Q: What surface of the target does the binder cover?

A: The target is a DUF2487 domain-containing protein from Bacillales. The binder, a 75-residue minibinder, covers an exposed strand, the loop after it and the helices on either side. All structures and outcomes here come from computation, not from measurement.

Q: The target sequence is MKWNPQDVEVYLQSKEYVDTAVIPLLPVAFDSEMGQAAAMSEFITLVTGQLERQFKGRILLLPGFSYLKIVEEENTFTNLLDWETQLKSNGFKHIFYLTSDVFWKPFDDRLSGSLIWIPSIPLETMQESMKISVVESQVKQMINLFTREWHEKE

The starting binder is MAVRPLYTKGRLYLTIVVQHNNNLLYIQYSADIDDDDDLEVYVEYPLDEDEKKVAKKYKKVAKKYIKKYKKILKQ

Co-folded model of the target and the binder:
């Protein structure tokens, strides 16, 4: 399920089945880092979108958590913790954060959800069919991790 | 050949995708981020004998990429 009024109405009727939140972590930077931040954001957006299509009945794909790379790291992390607190209080048993940014690695033990890091692939130089194949391949790897996570917490 | 790394919860996962007998074979390896000697073949389904040979053939390639991404993640 996606973050739109129609899907949210279905979610509200099905809260016991939609127990998993997926949060894309989207860096924003300017000047010399702008291109890399945009590439990371594009890649993570495409991967999380395909992941939602794979698991529509169980996953709520939230709006991307956008963060400025110049903001102090502890403030950025504290803001994500506020999201996690709200998600847990609203019945989400499983929370996944997807990122291409190594910035999040030091914080992964301080989240109760699962931080997943995947390096970004420069999709802007690829033909459309190759972009689709790369994204599908990445999602296939995550299916096993999600299935394992769901099995372990049952 | 395509290579797809993923890190979560202290483990680095690496999928190597190769063509085998006109099909795509997905060979999965994993390693603890802090253990330089750890390498597991992590697979969703049992491999047959030919597929096991392919997994063994690509083991050195997997170790090379795992070392690369461990370095990136520890910076």
């Amino acid at each position: 399920m996606k973050w739109n009024p129609q899907d949210v109405e279905v979610y509200l009727q099905s809260k016991e089945y939609v127990d998993t939140a997926v949060i894309p972590l989207l860096p924003v930077a300017f000047d010399s880092e702008m291109g890399q931040a945009a590439a990371m954001s594009e890649f993570i957006t495409l991967v999380t979108g395909q992941l939602e299509r794979q698991f529509k009945g169980r996953i709520l794909l939230l709006p991307g958590f956008s963060y400025l790379k110049i903001v102090e790291e502890e403030n950025t992390f504290t803001n994500l913790l506020d999201w996690e607190t709200q998600l847990k209080s609203n019945g989400f048993k499983h929370i996944f954060y997807l990122t291409s940014d190594v910035f999040w690695k030091p914080f992964d033990d301080r989240l109760s959800g699962s931080l997943i890091w995947i390096p970004s692939i420069p999709l802007e130089t690829m033909q459309e069919s190759m972009k689709i194949s790369v994204v599908e391949s990445q999602v296939k790897q995550m299916i096993n991790l999600f299935t394992r996570e769901w099995h372990e917490k049952e | 050949m395509a290579v797809r790394p993923l890190y979560t919860k202290g483990r680095l996962y690496l999928t190597i995708v190769v063509q085998h007998n006109n099909n795509l074979l997905y060979i999965q390896y994993s390693a603890d981020i802090d253990d330089d000697d750890d390498l597991e073949v992590y697979v969703e389904y049992p491999l047959d004998e030919d597929e096991k040979k392919v997994a063994k053939k690509y083991k050195k390639v997997a170790k090379k990429y795992i070392k690369k991404y461990k370095k990136i993640l520890k910076q």

How do they meet?

A: The binder's first strand pairs with the target's, joining the backbones of binder Tyr7 and target Trp117. Binder Leu6 lies among the target's Ile116, Ile118, Gln141, Met142 and Leu145, while the binder's helix rests on Trp117. From here on, residues numbered above 100 are the target's and the rest are the binder's. Each variant is compared with the working design, the best so far.

Q: What do L6V, Q28E and L73G do?

A: They bring a large predicted loss, with no reliable pose. Valine shortens the side chain reaching toward Met142, glycine removes the one on Trp117, and glutamate adds charge where Gln28 hydrogen-bonds to Asn144. Any of these could be responsible.

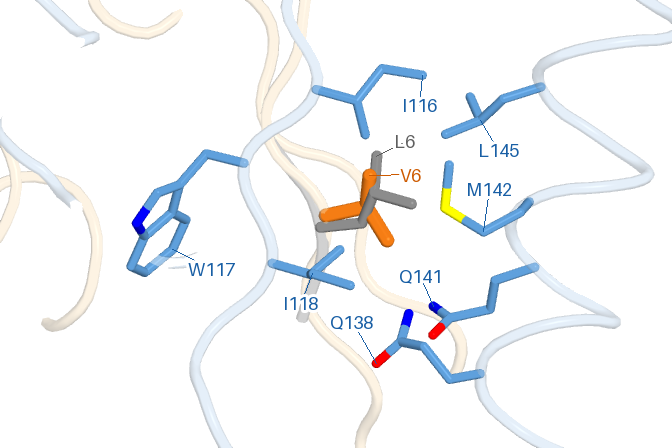
L6V near Ile116, Ile118, Met142 and Leu145, with the old side chain gray, the new one orange and target residues blue. Dashes in these pictures mark polar contacts in a single prediction; the text goes by what most predictions agree on, which may be fewer bonds.

Q: And Q28M, Y69D and L73F?

A: The modelled interaction gets much weaker. Met28 touches Asn144 without the hydrogen bond. Phe73 reaches Trp117 and Pro119, but Asp69 only grazes Pro119, where tyrosine lay against both. Leu6 also loses Ile116 and Leu145. A small, charged residue probably suits that nonpolar patch poorly.

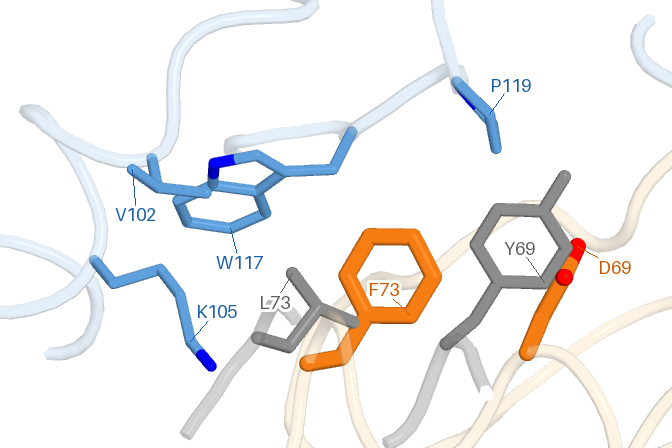
L73F and Y69D beside Lys105, Trp117 and Pro119.

Q: How about P5H, L6E and Y13H?

A: This variant is far less likely to bind, by the model, and has no dependable placement. Pro5 originally contacts Pro119, and Tyr13 contacts Leu145. Putting a charge in Leu6's largely hydrophobic site is a plausible cause, though it is not isolated.

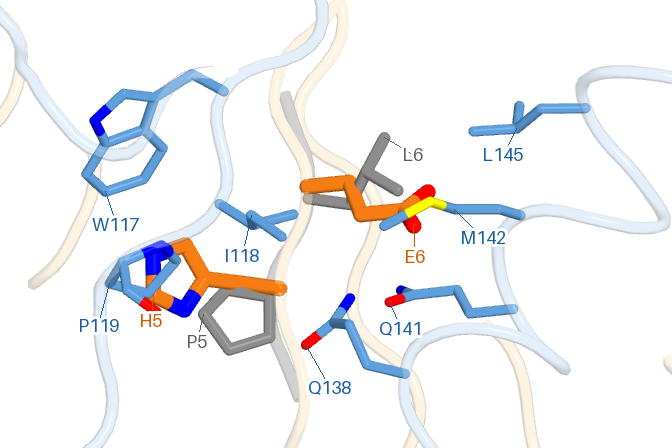
L6E and P5H, laid onto the earlier pose, near Ile118, Pro119, Met142 and Leu145.

Q: What happens with L6W, Y26G and Q28L?

A: It is inferior by the score. Trp6 keeps Met142 and Leu145 but loses both isoleucines and Gln141, perhaps because the ring is too bulky. On the third strand, Gly26 gives up Lys140, and Leu28 loses the bond to Asn144.

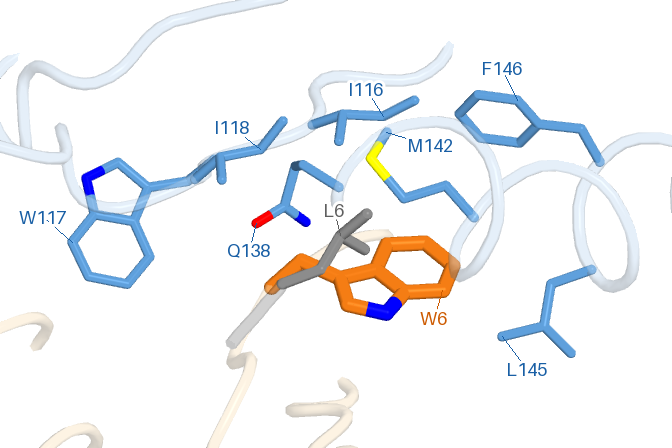
L6W among Ile116, Ile118, Met142 and Leu145.

Q: What about Q19N, Y26W and E51N?

A: They are predicted to diminish binding sharply, and the pose becomes uncertain. Of the replaced residues, only Tyr26 has a steady contact, with Lys140. The contacts do not reveal the cause.

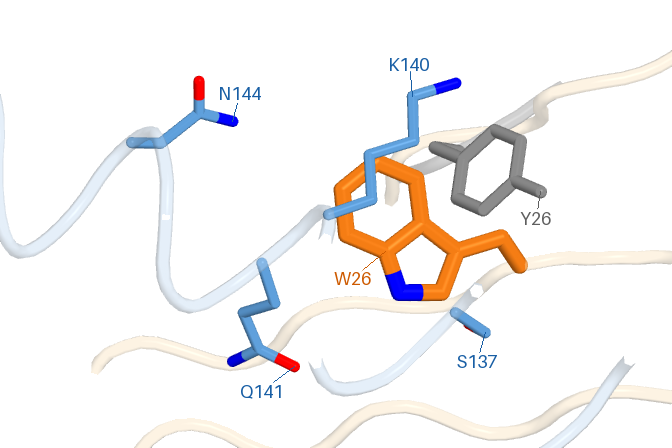
Y26W beside Ser137, Lys140, Gln141 and Asn144.

Q: And Y13Q with L14Y, on the second strand?

A: The predicted loss is large. Tyr13 rests on Leu145, whereas Gln13 merely brushes Gln141 and Arg148. Position 14 hardly reaches Gln141 either way, and Leu6 loses Met142. Uncovering the hydrophobic Leu145 may contribute.

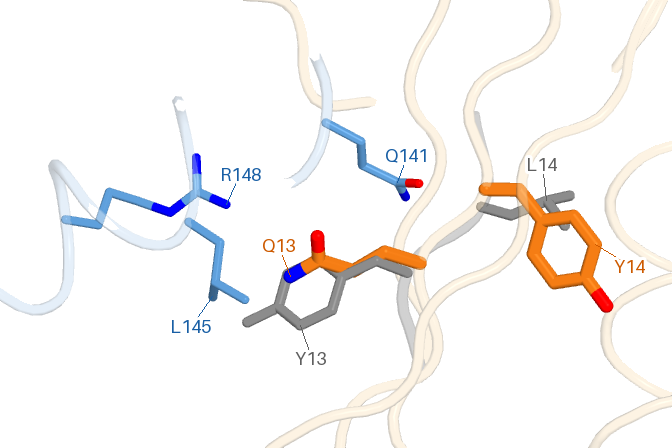
Y13Q and L14Y near Gln141, Leu145 and Arg148.

Q: What comes of Y26W, I33E and K74N?

A: The modelled interaction gets stronger, and this becomes the working design. Two positions that had no steady contact now engage Lys105: Glu33 through a salt bridge, Asn74 through a hydrogen bond. Adding a negative charge and removing a positive one plausibly suits that lysine. Trp26 keeps the contact with Lys140, so tryptophan here need not be harmful, despite the earlier variant containing it.

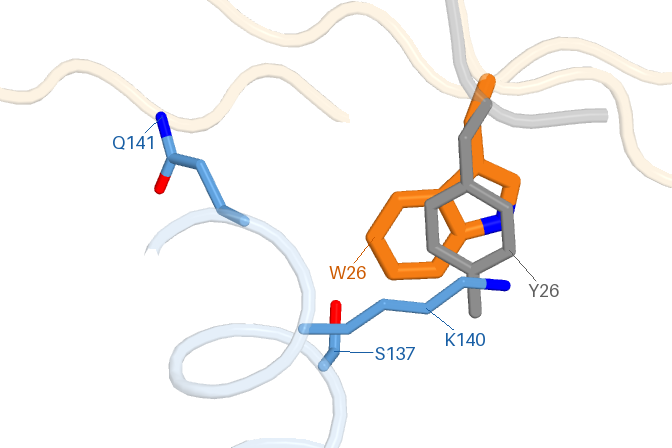
Y26W next to Ser137, Lys140 and Gln141.

Q: How do E44H and L73M fare?

A: Binding is less likely, by the model. His44 still touches Asn144, Met73 still lies against Lys105 and Trp117, and Tyr13 gains a hydrogen bond to Arg148. These contacts leave the decline unexplained.

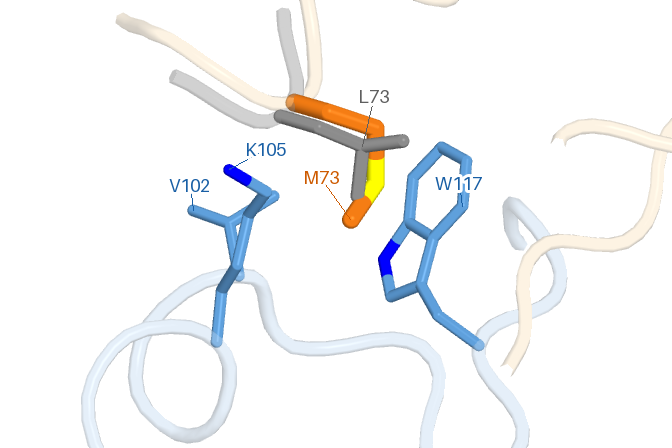
L73M beside Val102, Lys105 and Trp117.

Q: What about A2R, P5A and D36P?

A: They give a predicted gain and are carried forward. Ala5 keeps proline's contact with Pro119 and adds a backbone hydrogen bond to Gln138; unlike proline, alanine has a backbone NH to offer. Leu6 recovers a contact with Met142. Arg2 only skims Ser133 and Pro36 has no steady contact, so position 5 is the likeliest contributor, though it is not tested alone.

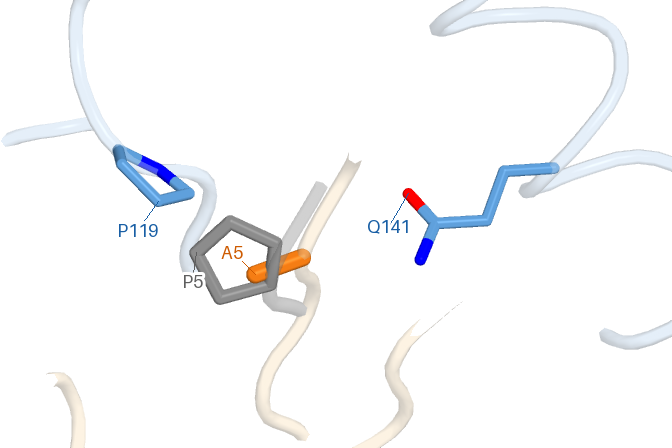
P5A near Pro119 and Gln141.

Q: And L14V with K59R?

A: The pair is superior by the score, so both mutations stay. Position 14 still just grazes Gln141, position 59 has no steady contact, and Tyr42 loses Arg148. The contacts offer no explanation, although valine's preference for strands might help the binder's own fold.

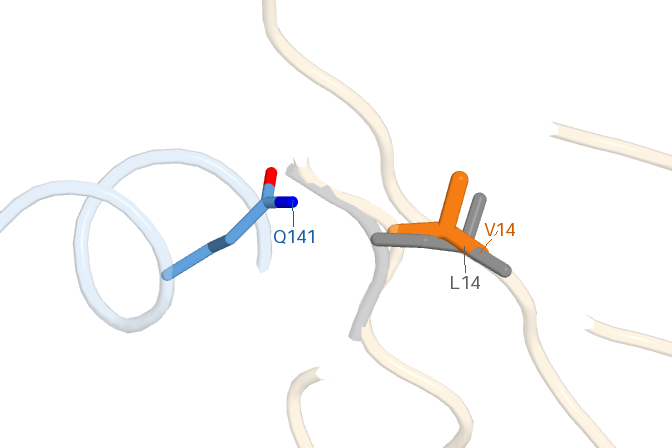
L14V near Gln141.

Q: What do K9M, Y69F and L73E do?

A: The modelled interaction weakens greatly, leaving no trustworthy pose. Methionine cannot reproduce Lys9's salt bridge to Glu149 and is a poor substitute in its hydrogen bond to Ser114. Position 69 loses its hydroxyl, and glutamate replaces a leucine lying on Lys105 and Trp117. Their effects cannot be separated.

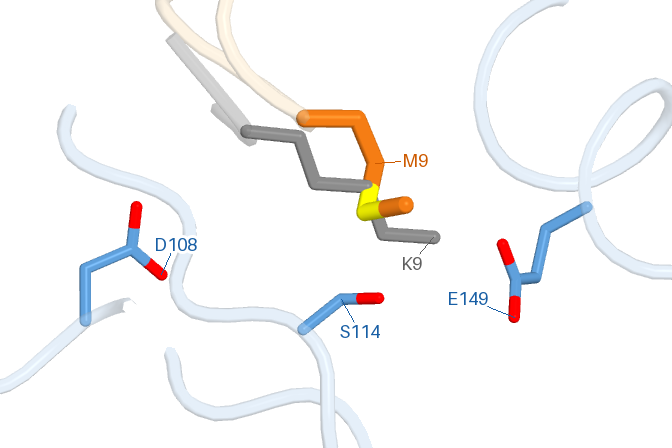
K9M, laid onto the earlier pose, near Asp108, Ser114 and Glu149.

Q: How about R2N, R4L and L6M?

A: These are predicted to boost binding, and they join the working design. Leu4 lies along Ser137, Gln138 and Gln141, replacing arginine's hydrogen bonds and its contact with Ile121. Met6 keeps Met142 and Leu145 and trades the isoleucines for Gln141. Asn2 has no steady contact. Gln28 gains a bond to Gln141's backbone, while Ala5 loses its bond to Gln138 and Thr15 loses Gln141. Closer nonpolar packing along the target helix may outweigh the lost bonds.

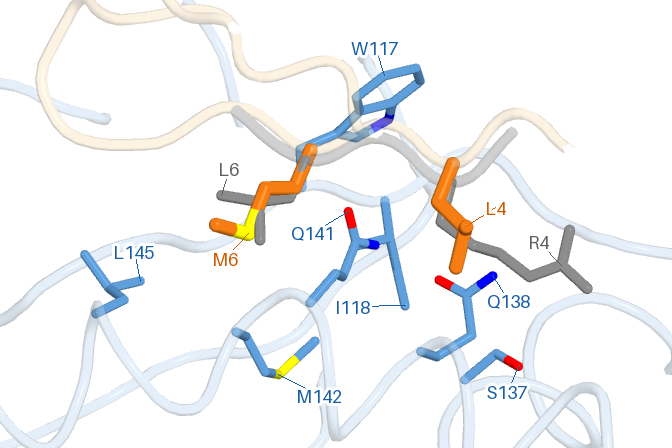
L6M and R4L near Ser137, Gln138, Gln141, Met142 and Leu145.

Q: What happens with Y7F, W26A and Y42F?

A: The result is a predicted loss. Phe7 preserves the strand pairing and the contacts with Lys105 and Trp117, but lacks the hydroxyl that bonds to Asp108. Ala26 no longer reaches Ser137 or Lys140, while Phe42 still touches Asn144. Either of the first two changes could account for it.

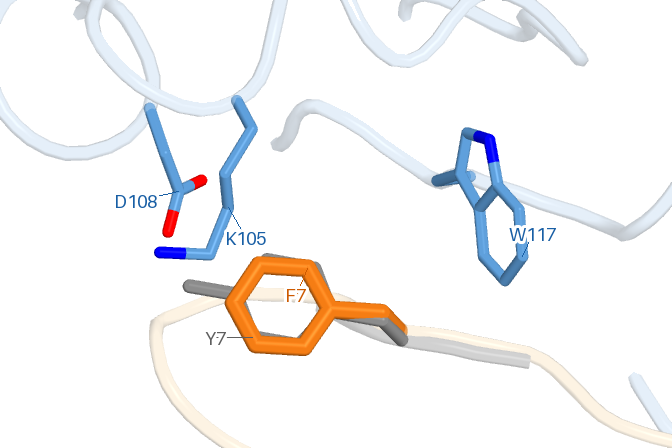
Y7F beside Lys105, Asp108 and Trp117.

Q: And L4A, A5L and M6F?

A: This variant is inferior by the score. Ala4 keeps Gln141 but loses Ser137 and Gln138. Leu5 adds Trp117, with its backbone bond moving from Gln141 to Gln138, and Phe6 adds Ile116. The new contacts may not make up for the shorter residue 4, or the ring at 6 may fit awkwardly.

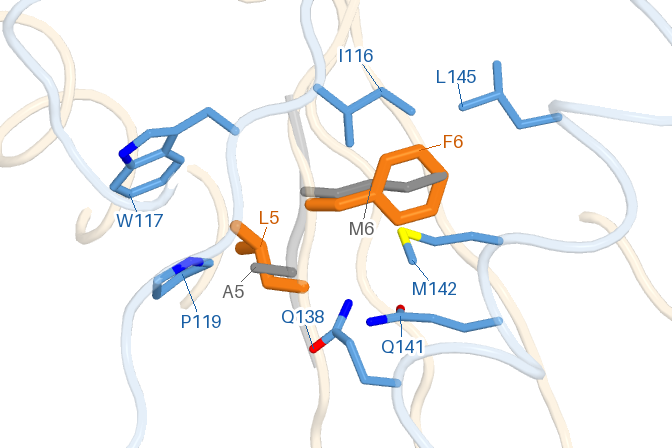
M6F and A5L near Ile116, Trp117, Pro119, Met142 and Leu145.

Q: What about T8E, E33F and Q75M?

A: Predicted binding is about the same, and the working design stays. Glu8 hydrogen-bonds to Ser114 instead of Leu115's backbone, still touching Ile116 and Leu145. Phe33 lies against Lys105 in place of the salt bridge, and Met75 loses a faint contact with Val102. Asn74's bond to Lys105 disappears, while Tyr13 gains Leu145. Gains and losses may cancel.

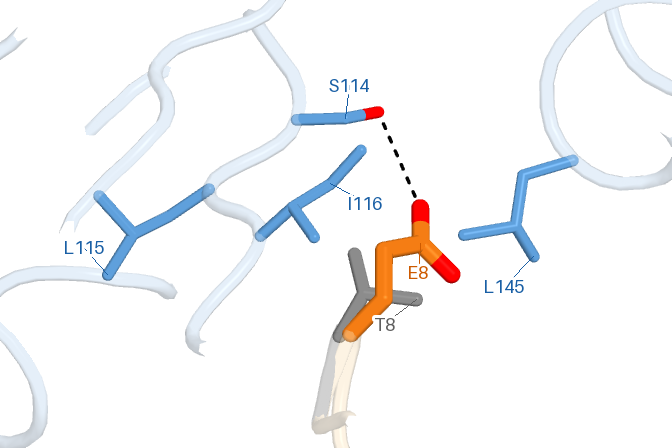
T8E beside Ser114, Leu115, Ile116 and Leu145.

Q: How do E33V, Y69R and L73V fare?

A: They make binding far less likely, by the model. The binder adopts a different pose, in which none of the three holds a steady contact. The salt bridge to Lys105 is gone, along with the packing of positions 69 and 73 on Trp117, which suggests that this side helps orient the binder.

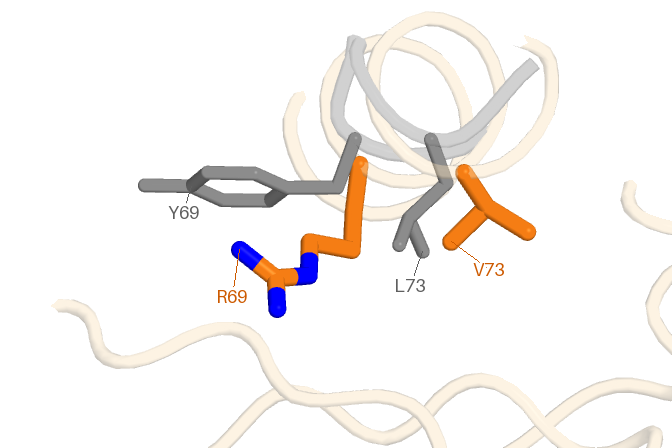
L73V and Y69R, with the old binder laid onto the new pose and no target residue close enough to draw.

Q: Which design is best overall?

A: The working design reached with R2N, R4L and L6M, which is far superior to the start by the score and has a confidently predicted interface. Relative to the start, it carries A2N, R4L, P5A, L6M, L14V, Y26W, I33E, D36P, K59R and K74N.

Its sequence is MNVLAMYTKGRLYVTIVVQHNNNLLWIQYSADEDDPDDLEVYVEYPLDEDEKKVAKKYRKVAKKYIKKYKKILNQ

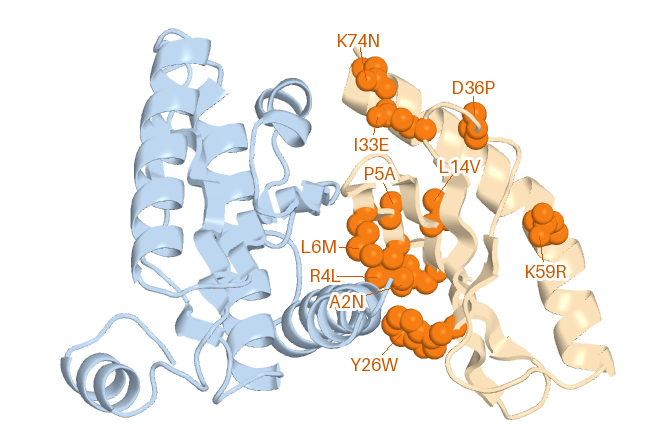
The whole final complex, with the target pale blue, the binder pale orange and side chains that differ from the start as orange spheres.

Q: What does this target want from a binder?

A: The predictions favor a strand paired with the target's at Trp117, with nonpolar side chains against the neighboring helix: leucine at 4, alanine at 5, and methionine or leucine at 6. They favor tyrosine at 7 to reach Asp108, lysine at 9 for Ser114 and Glu149, and an aromatic ring at 26 for Lys140. Tyr69, Ile72 and Leu73 cover Trp117. Glu33 and Asn74 suit Lys105, although that salt bridge appears replaceable, as does Thr8.

The predictions disfavor variants with valine, glutamate or an aromatic ring at 6, a tiny residue at 26, or the replacements tried at 13, 28, 69 and 73. Because every variant combines mutations, these preferences are inferences rather than rules for single residues.